The target is a cyclic nucleotide-binding domain-containing protein from Bacteroidota.

Target sequence: MRNALSAIDRYYKLSNQSKNLIIDEMEAFRMKKGEVLIQEHSPSPYLFFIEKGAVKNHYIDEKGNKQVVWFGFEGDICFSLNSYINMSYMHETTELIEDSLFYRVKISHVKALYSDYCDWANWGRCFIENVFVKTVKELDEYKALSAKEKYLSLIGNNLNVKKRVPLKDIASYLGVSPVTISRLRKELENEEPISH

Starting nanobody, numbered sequentially along the chain: EVQLLESGGGEVQPGGSLRLSCAASGFIFRFSTMSWYRQAPGKQREWVSTIIAYGITYYAESVKGRFTISRDNAKNTLYLQMSSLRAEDTAVYYCAKLLIPGIQATDEEDAYWGQGTLVTVKP

The two are predicted to dock like this:
Amino acid sequence: MRNALSAIDRYYKLSNQSKNLIIDEMEAFRMKKGEVLIQEHSPSPYLFFIEKGAVKNHYIDEKGNKQVVWFGFEGDICFSLNSYINMSYMHETTELIEDSLFYRVKISHVKALYSDYCDWANWGRCFIENVFVKTVKELDEYKALSAKEKYLSLIGNNLNVKKRVPLKDIASYLGVSPVTISRLRKELENEEPISH
Amino acid sequence: EVQLLESGGGEVQPGGSLRLSCAASGFIFRFSTMSWYRQAPGKQREWVSTIIAYGITYYAESVKGRFTISRDNAKNTLYLQMSSLRAEDTAVYYCAKLLIPGIQATDEEDAYWGQGTLVTVKP
């Protein structure tokens, strides 16, 4: 549970006693590559902590194409924002890129911690501020950056993407063709100094 | 290649002020999460402050109200304005670019680190 505990520690300092309030309500489970963690149009009342493995989040656009919007790895928290804010079901699907191990906890339990404990309320504030800023940042990057700059931002902020995510999913995330990503990778290899 | 270069350290009297700078290159600075850490002699490195995209800031309780983190996205520079300095603020101060979600690194591999700048508050 090292990566789940690390994910908790990233947002606010909590005592071990305080962390046990969430740990005691966590359930471990495993899933296989290609399985769906969060199904579109279904309730998903959990936070999912990735202990091992990788996921992608996508939606189906008006033309019927999958559009990848997010990647998650060890230490990330997967959840339905719509379920978290008590709105209608989300239209996005989270599926596994790799065989994975998760810890899940009910969103209702986490929100009860916010109500009952000041440190958990601060954790919740920091957590949601970071989700909000990440969402706005991704929109600004989409509007402001070239395909090359978006690619560099993506792999420079998370080395797992280059190593673990299929090229077609990276291309979908960036809104470009797989051929374009292959070309960018070759260009960057020629531009980078030999670093070994 | 990510590069972080701290400056502005030095000696100061108790109650004094210093401004630390960190010149950054090799990444899109305005969208990065940037932090200051410090390590006193014989102590573990401790988190001081974080600024995320769009200027939202976070502080360790020990420095809140005395330290101000800021960034100049046009100059790719991170700042730490320190005031009301105390002897316990004596440390090597490190600039960090976080590689993980959240506001604090939990492992050395969770950030790129600068080489540090020494701040000494005289007794």

All structures and binding outcomes here are computed predictions, untested by experiment.

The first variant changes the binder's tyrosine 58 to asparagine in CDR2 and glycine 102 to tyrosine in CDR3, and it is predicted to bind far worse than the starting design, which remains the reference. Tyr58 lies against the target's Cys126 and hydrogen bonds to Glu129, while Gly102 only grazes the target's Arg10, Tyr11 and Asn130. The variant cannot be placed reliably, so lost reach at 58 and crowding at 102 are only possible explanations.

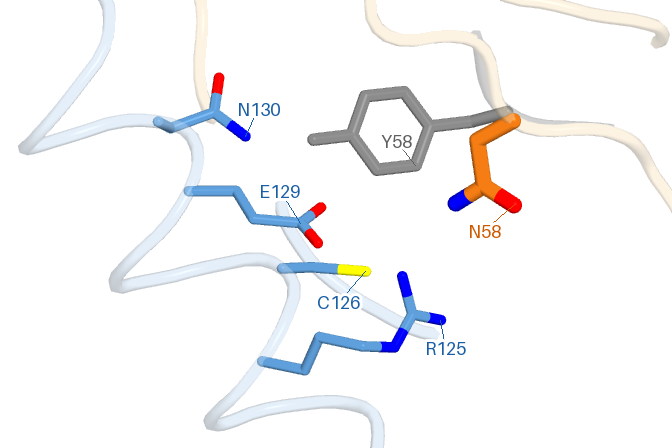
Tyrosine 58 to asparagine, overlaid on the earlier pose near Cys126 and Glu129, with the old side chain gray, the new one orange and target residues blue. In every panel, a dashed line is a polar contact in that particular model; a bond that most other predictions lack is treated as absent in the text.

Mutating isoleucine 100 to lysine in CDR3 may make the binder more potent than the reference, according to the prediction. Both side chains rest against the target's Arg10, although lysine brings a like charge close to it. Elsewhere, the binder's Ile56 gains contact with target Glu129, and the backbone of its Pro101 hydrogen bonds to Arg10, gains that perhaps outweigh the repulsion. This variant becomes the reference.

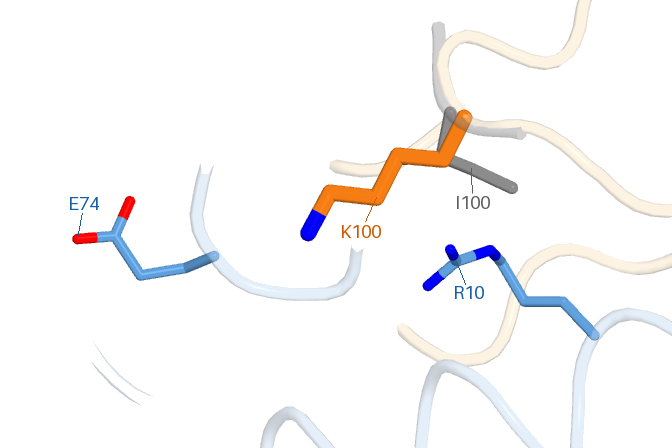
Isoleucine 100 to lysine, with the target's Arg10 and Glu74.

Changing proline 101 to glutamate and aspartate 107 to glutamate, both in CDR3, is likely an improvement in predicted binding. Glu101 keeps the backbone hydrogen bond to target Arg10 and adds packing and a salt bridge with target Lys134, while Glu107 preserves the salt bridge to target Arg2. The binder's Lys100 also gains a hydrogen bond to the backbone of target Glu74. The new charge pairing plausibly helps, though neither mutation is tested alone. Both are carried forward.

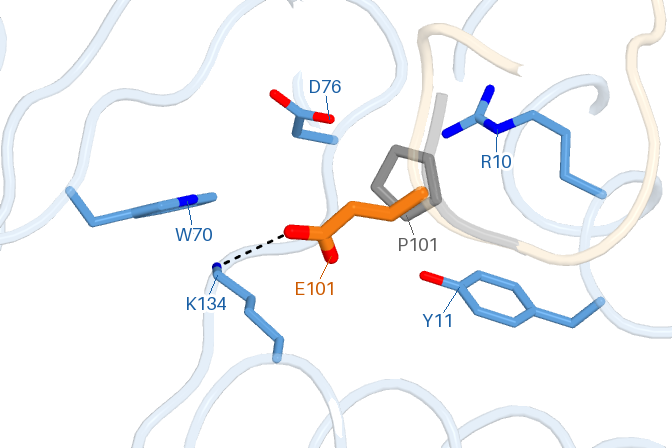
Proline 101 to glutamate, with target residues including Arg10 and Lys134.

Against this target, the variant with isoleucine 56 to lysine in CDR2 and glutamine 104 to asparagine in CDR3 is modelled as a far worse binder than the reference. Beforehand, Ile56 touches target Glu129, and Gln104 pairs backbone to backbone with target Arg10. Lysine near a glutamate looks attractive, yet no dependable bound structure emerges, leaving the loss unexplained. Neither mutation is kept.

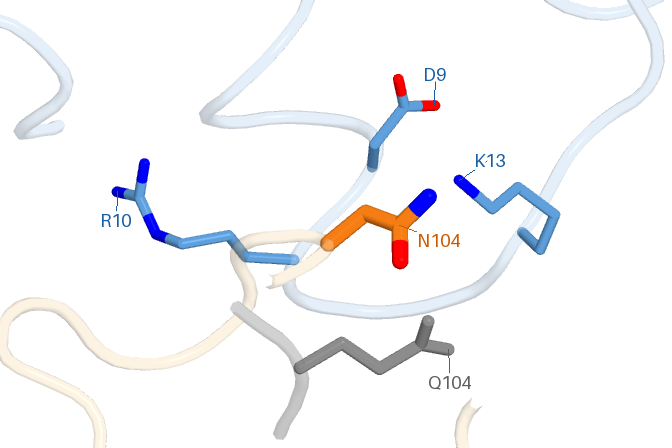
Glutamine 104 to asparagine, overlaid on the earlier pose beside the target's Asp9, Arg10 and Lys13.

For glutamate 101 to tryptophan with glutamine 104 to tyrosine, the computed verdict is that binding worsens. Both CDR3 residues keep their backbone bonds to target Arg10. Trp101 spreads over the target's Val133, Lys134 and Lys137, and Tyr104 over its Arg10, Tyr11 and Tyr12, but the salt bridge to Lys134 disappears. The added contact may not repay the loss of an acidic group beside these lysines, and the reference stands.

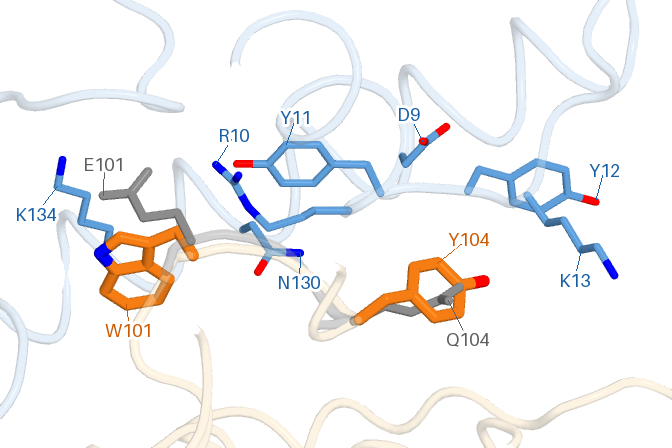
Glutamate 101 to tryptophan and glutamine 104 to tyrosine, with target residues including Arg10, Tyr11, Tyr12 and Lys134.

It would seem that tyrosine 54 to phenylalanine in CDR2, together with glutamate 101 to phenylalanine, leaves predicted affinity far lower. Phe54 still covers the target's Val133, Val136 and Lys137 but lacks the hydroxyl that bonds to Asp140. Phe101 still touches target Lys134 but cannot form a salt bridge. Since packing survives at both sites, the missing polar interactions are the likely cause. The pair is dropped.

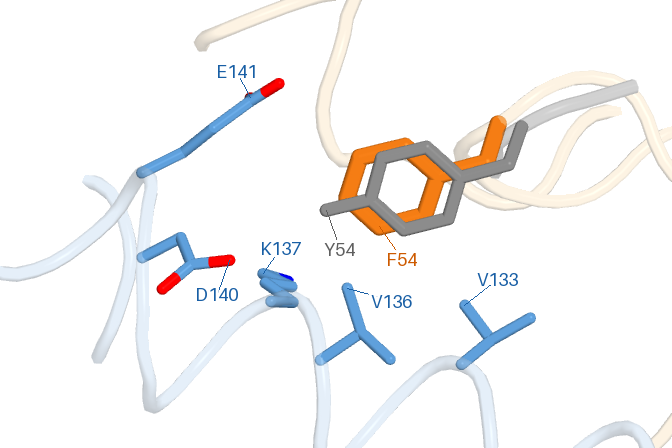
Tyrosine 54 to phenylalanine, with the target's Val133, Val136, Lys137, Asp140 and Glu141.

With glutamine 104 to arginine, the interface is predicted to hold about as well as in the reference. Arg104 retains the backbone pairing with target Arg10 and adds contact with the target's Arg10 and Lys13, to no evident benefit. This suggests that the main chain does much of the work at this position. Gln104 stays.

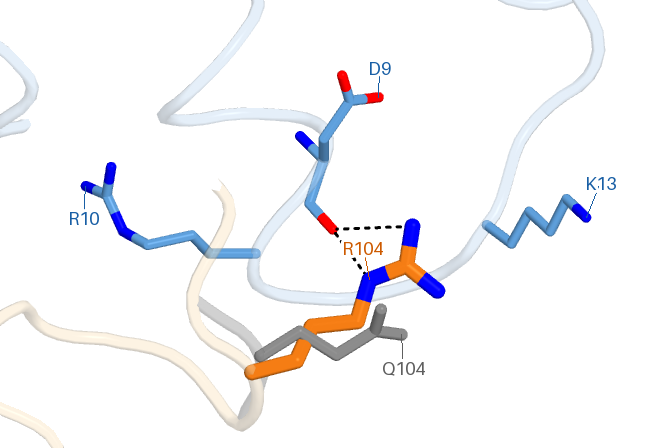
Glutamine 104 to arginine, with the target's Asp9, Arg10 and Lys13.

Combining isoleucine 28 to leucine in CDR1 with tyrosine 54 to phenylalanine may render the binder less potent, as modelled. Ile28 sits against target Leu145, whereas the differently branched leucine only skims Glu141, Leu145 and Ser153. Phe54 again gives up the hydrogen bond to target Asp140. Either loss could contribute, and the reference is unchanged.

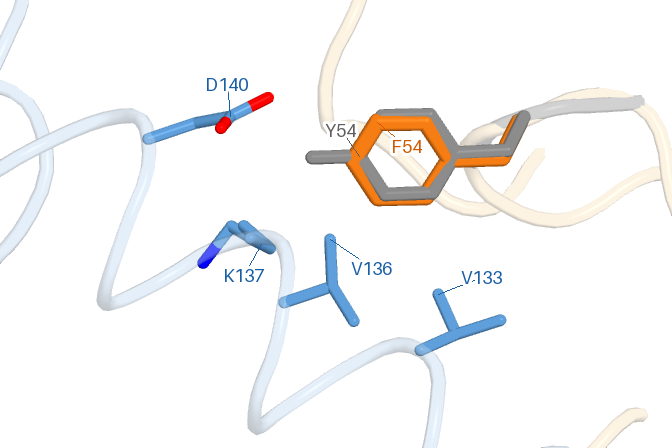
Tyrosine 54 to phenylalanine, beside the target's Val133, Val136, Lys137 and Asp140.

Changing tyrosine 54 to tryptophan and glycine 102 to asparagine is likely a large setback for predicted binding. No trustworthy placement is found, so there are no new contacts to compare. Tryptophan enlarges the ring and removes the hydroxyl used by target Asp140, while asparagine adds bulk where glycine passes close to target Arg10. Either might disturb the fit, and both are discarded.

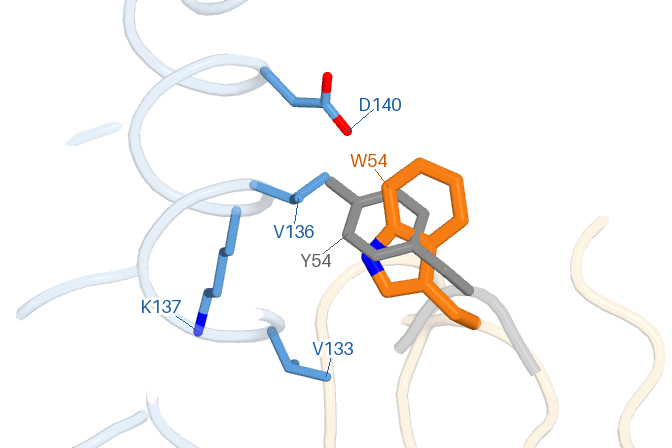
Tyrosine 54 to tryptophan, with the target's Val133, Val136, Lys137 and Asp140.

Toward the target, the variant with phenylalanine 31 to glycine in CDR1 and glycine 102 to alanine is expected to be a far worse binder. The Phe31 ring spans the target's Lys137, Asp140, Glu141 and Leu145, whereas glycine offers just a backbone hydrogen bond to Lys137. Ala102 now presses on target Arg10. The binder's Ile28 loses Leu145, and its Glu101 loses the Arg10 bond and switches its salt bridge from target Lys134 to Lys137. Removing the ring probably costs packing, but alanine may also displace CDR3. The reference stays.

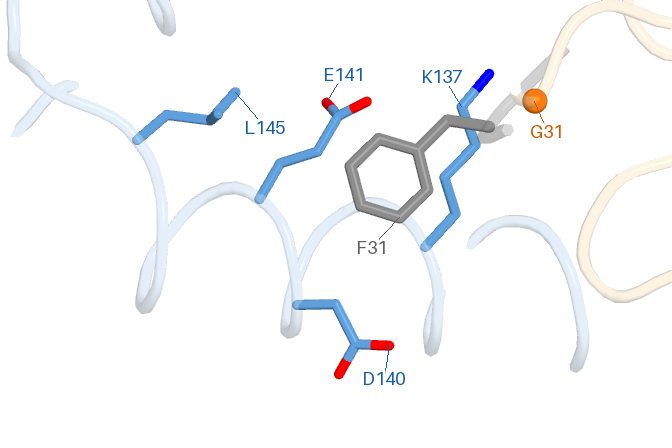
Phenylalanine 31 to glycine, with the target's Lys137, Asp140, Glu141 and Leu145.

For isoleucine 52 to tyrosine in CDR2 with isoleucine 103 to valine in CDR3, the predicted verdict is improved binding. Tyr52 keeps the contact with target Val133 and also reaches Asn130, both packing against it and hydrogen bonding to it. Val103 retains the backbone pairing with target Arg10 and the contact with Tyr11, and adds Cys126. The binder's Gln104 and Thr106 settle against Arg10, while its Glu101 trades the Lys134 salt bridge for a hydrogen bond to Asn130, so that bridge appears dispensable. A closer fit around Asn130 and Arg10 may explain the gain, and both mutations enter the reference.

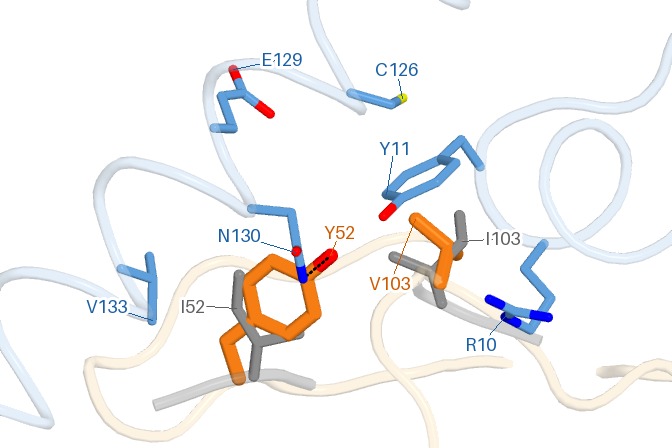
Isoleucine 52 to tyrosine and isoleucine 103 to valine, with target residues including Tyr11, Cys126, Asn130 and Val133.

It appears that leucine 99 to glutamine with glutamate 101 to alanine, both in CDR3, leaves computed affinity lower. Position 99 only brushes the target's Gly156 and Asn157 with either residue. Ala101 keeps the backbone bond to target Arg10 but loses the Asn130 hydrogen bond and the Lys134 contact. That makes the shortened side chain the likelier culprit, and neither change is retained.

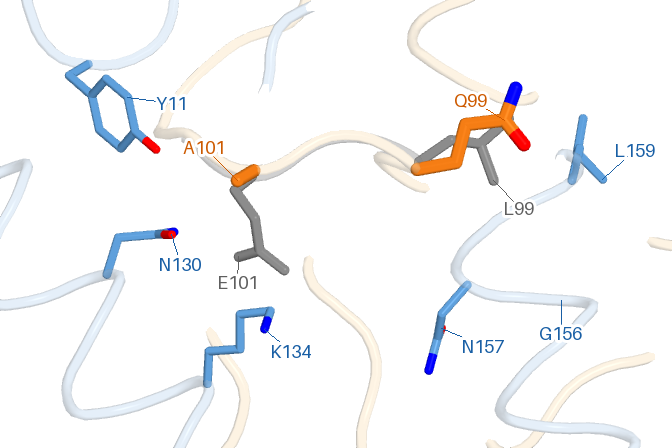
Leucine 99 to glutamine and glutamate 101 to alanine, with target residues including Asn130, Lys134, Gly156 and Asn157.

With threonine 106 to tryptophan in CDR3, the interface is predicted to be weaker. Thr106 hydrogen bonds to the target's Ser6 and nestles against Asp9 and Arg10, while tryptophan keeps only the Asp9 contact. A small hydroxyl-bearing side chain seems to suit this helix surface better than a large ring, and threonine stays.

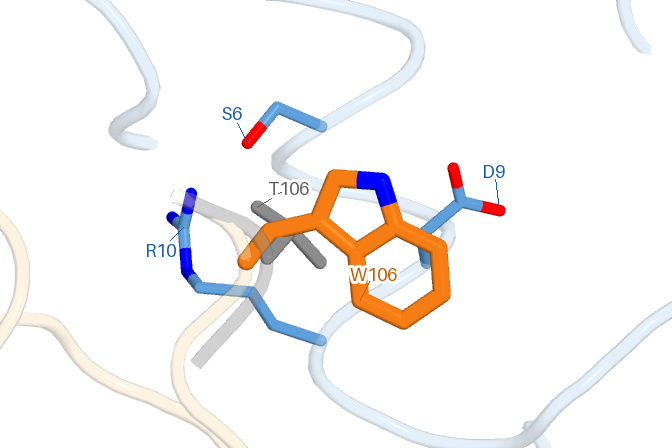
Threonine 106 to tryptophan, with the target's Ser6, Asp9 and Arg10.

Mutating tyrosine 54 to valine and lysine 100 to arginine may lower the binder's predicted potency relative to the reference. Val54 reaches only target Val133, losing Val136, Lys137 and the Asp140 bond. Arg100 keeps lysine's contacts and adds a salt bridge to target Asp76, though its charge lies near target Arg10. The binder's Glu101 also loses its bond to target Asn130. The losses apparently outweigh the new bridge, so the pair is dropped with arginine's own effect unknown.

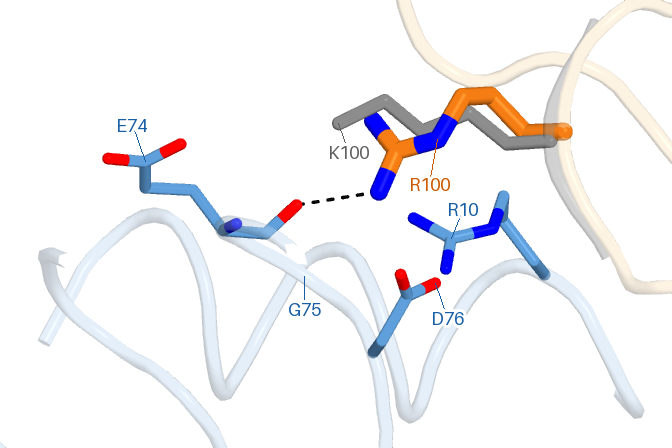
Lysine 100 to arginine, with the target's Arg10, Glu74, Gly75 and Asp76.

Changing phenylalanine 27 to leucine in CDR1 and glutamate 101 to arginine is likely a major setback for modelled binding. Position 27 loses only a glancing contact with target His196. Arg101 leaves the target's Asn130 and Lys134 for Trp70 and a salt bridge with Asp76. The reversed charge may steer it away from Lys134 toward partners that do not compensate. The reference holds.

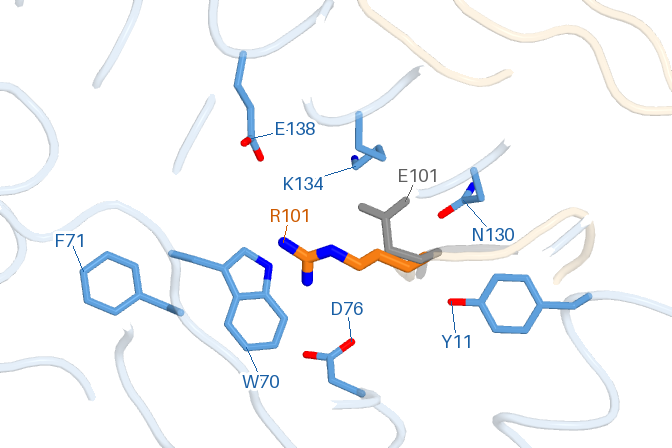
Glutamate 101 to arginine, with target residues including Trp70, Asp76, Asn130 and Lys134.

Against the target, the variant with only tyrosine 54 to phenylalanine is predicted to be a worse binder than the reference. The ring still lies across the target's Val133, Val136 and Lys137, but the hydrogen bond to Asp140 is gone. Because the hydroxyl is the only thing removed, this comparison points directly to the value of that bond. Tyr54 is kept.

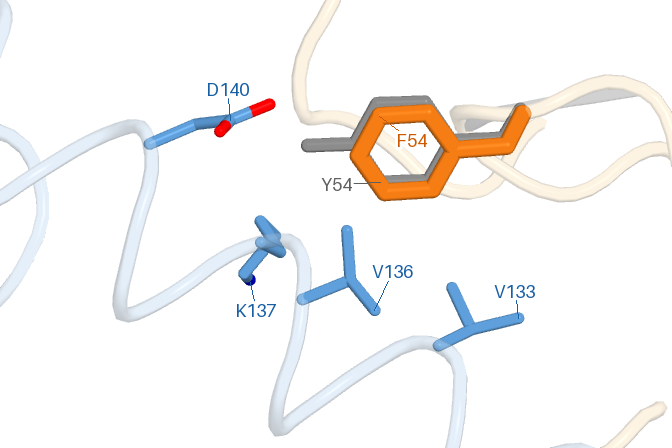
Tyrosine 54 to phenylalanine, near the target's Val133, Val136, Lys137 and Asp140.

For tyrosine 112 to phenylalanine in CDR3, the computed verdict is that binding stays about level. Tyr112 scarcely meets target Gly156, and Phe112 makes no lasting contact. Removing a hydroxyl seems to cost little when it has no bonding partner on the target. The reference is unchanged.

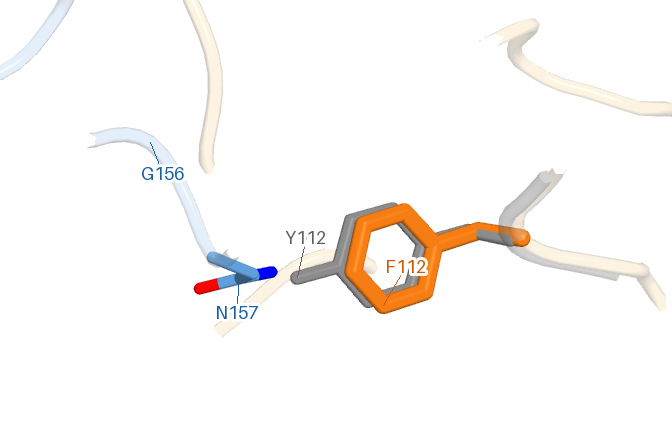
Tyrosine 112 to phenylalanine, with the target's Gly156 and Asn157.

The best design overall carries isoleucine 52 to tyrosine, isoleucine 100 to lysine, proline 101 to glutamate, isoleucine 103 to valine and aspartate 107 to glutamate. It is predicted to bind far better than the starting nanobody, with a confidently modelled interface.

Final sequence: EVQLLESGGGEVQPGGSLRLSCAASGFIFRFSTMSWYRQAPGKQREWVSTIYAYGITYYAESVKGRFTISRDNAKNTLYLQMSSLRAEDTAVYYCAKLLKEGVQATEEEDAYWGQGTLVTVKP

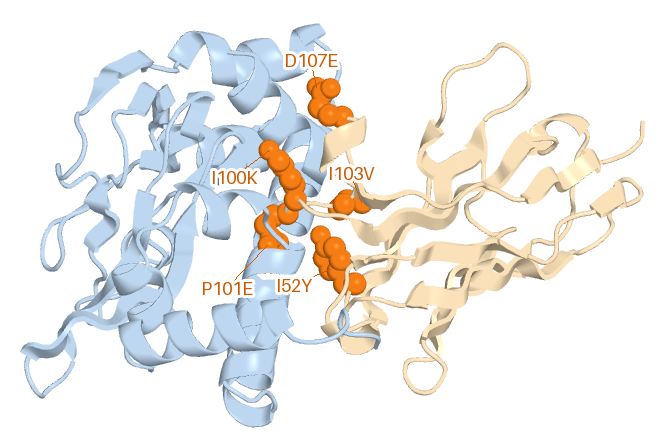
The whole final complex, with the target pale blue, the binder pale orange and the side chains that differ from the start as orange spheres.

For this target, the predictions favor aromatic binder residues along the helix running from Cys126 to Glu141. The clearest case is Tyr54, whose hydroxyl bonds to target Asp140. The binder's Tyr52 and Tyr58 similarly combine packing with hydrogen bonds, to target Asn130 and Glu129 respectively, while its Phe31 and Ile28 supply hydrophobic contact around target Leu145.

In CDR3, they favor a backbone that bonds to target Arg10 through positions 101, 103 and 104. The preferred side chains are lysine at 100, glutamate at 101 facing target Asn130 and Lys134, a compact hydrophobic residue at 103, threonine at 106 for target Ser6, and an acid at 107 for target Arg2. Arginine at 104 and phenylalanine at 112 are tolerated without gain.

The predictions argue against removing the hydroxyl at binder position 54 or placing a large ring at 106. They also discourage replacing the binder's Phe31, Ile56, Tyr58, Glu101 or Gly102, although that evidence comes only from paired mutations. Overall, they favor preserving well-placed polar interactions over adding bulk.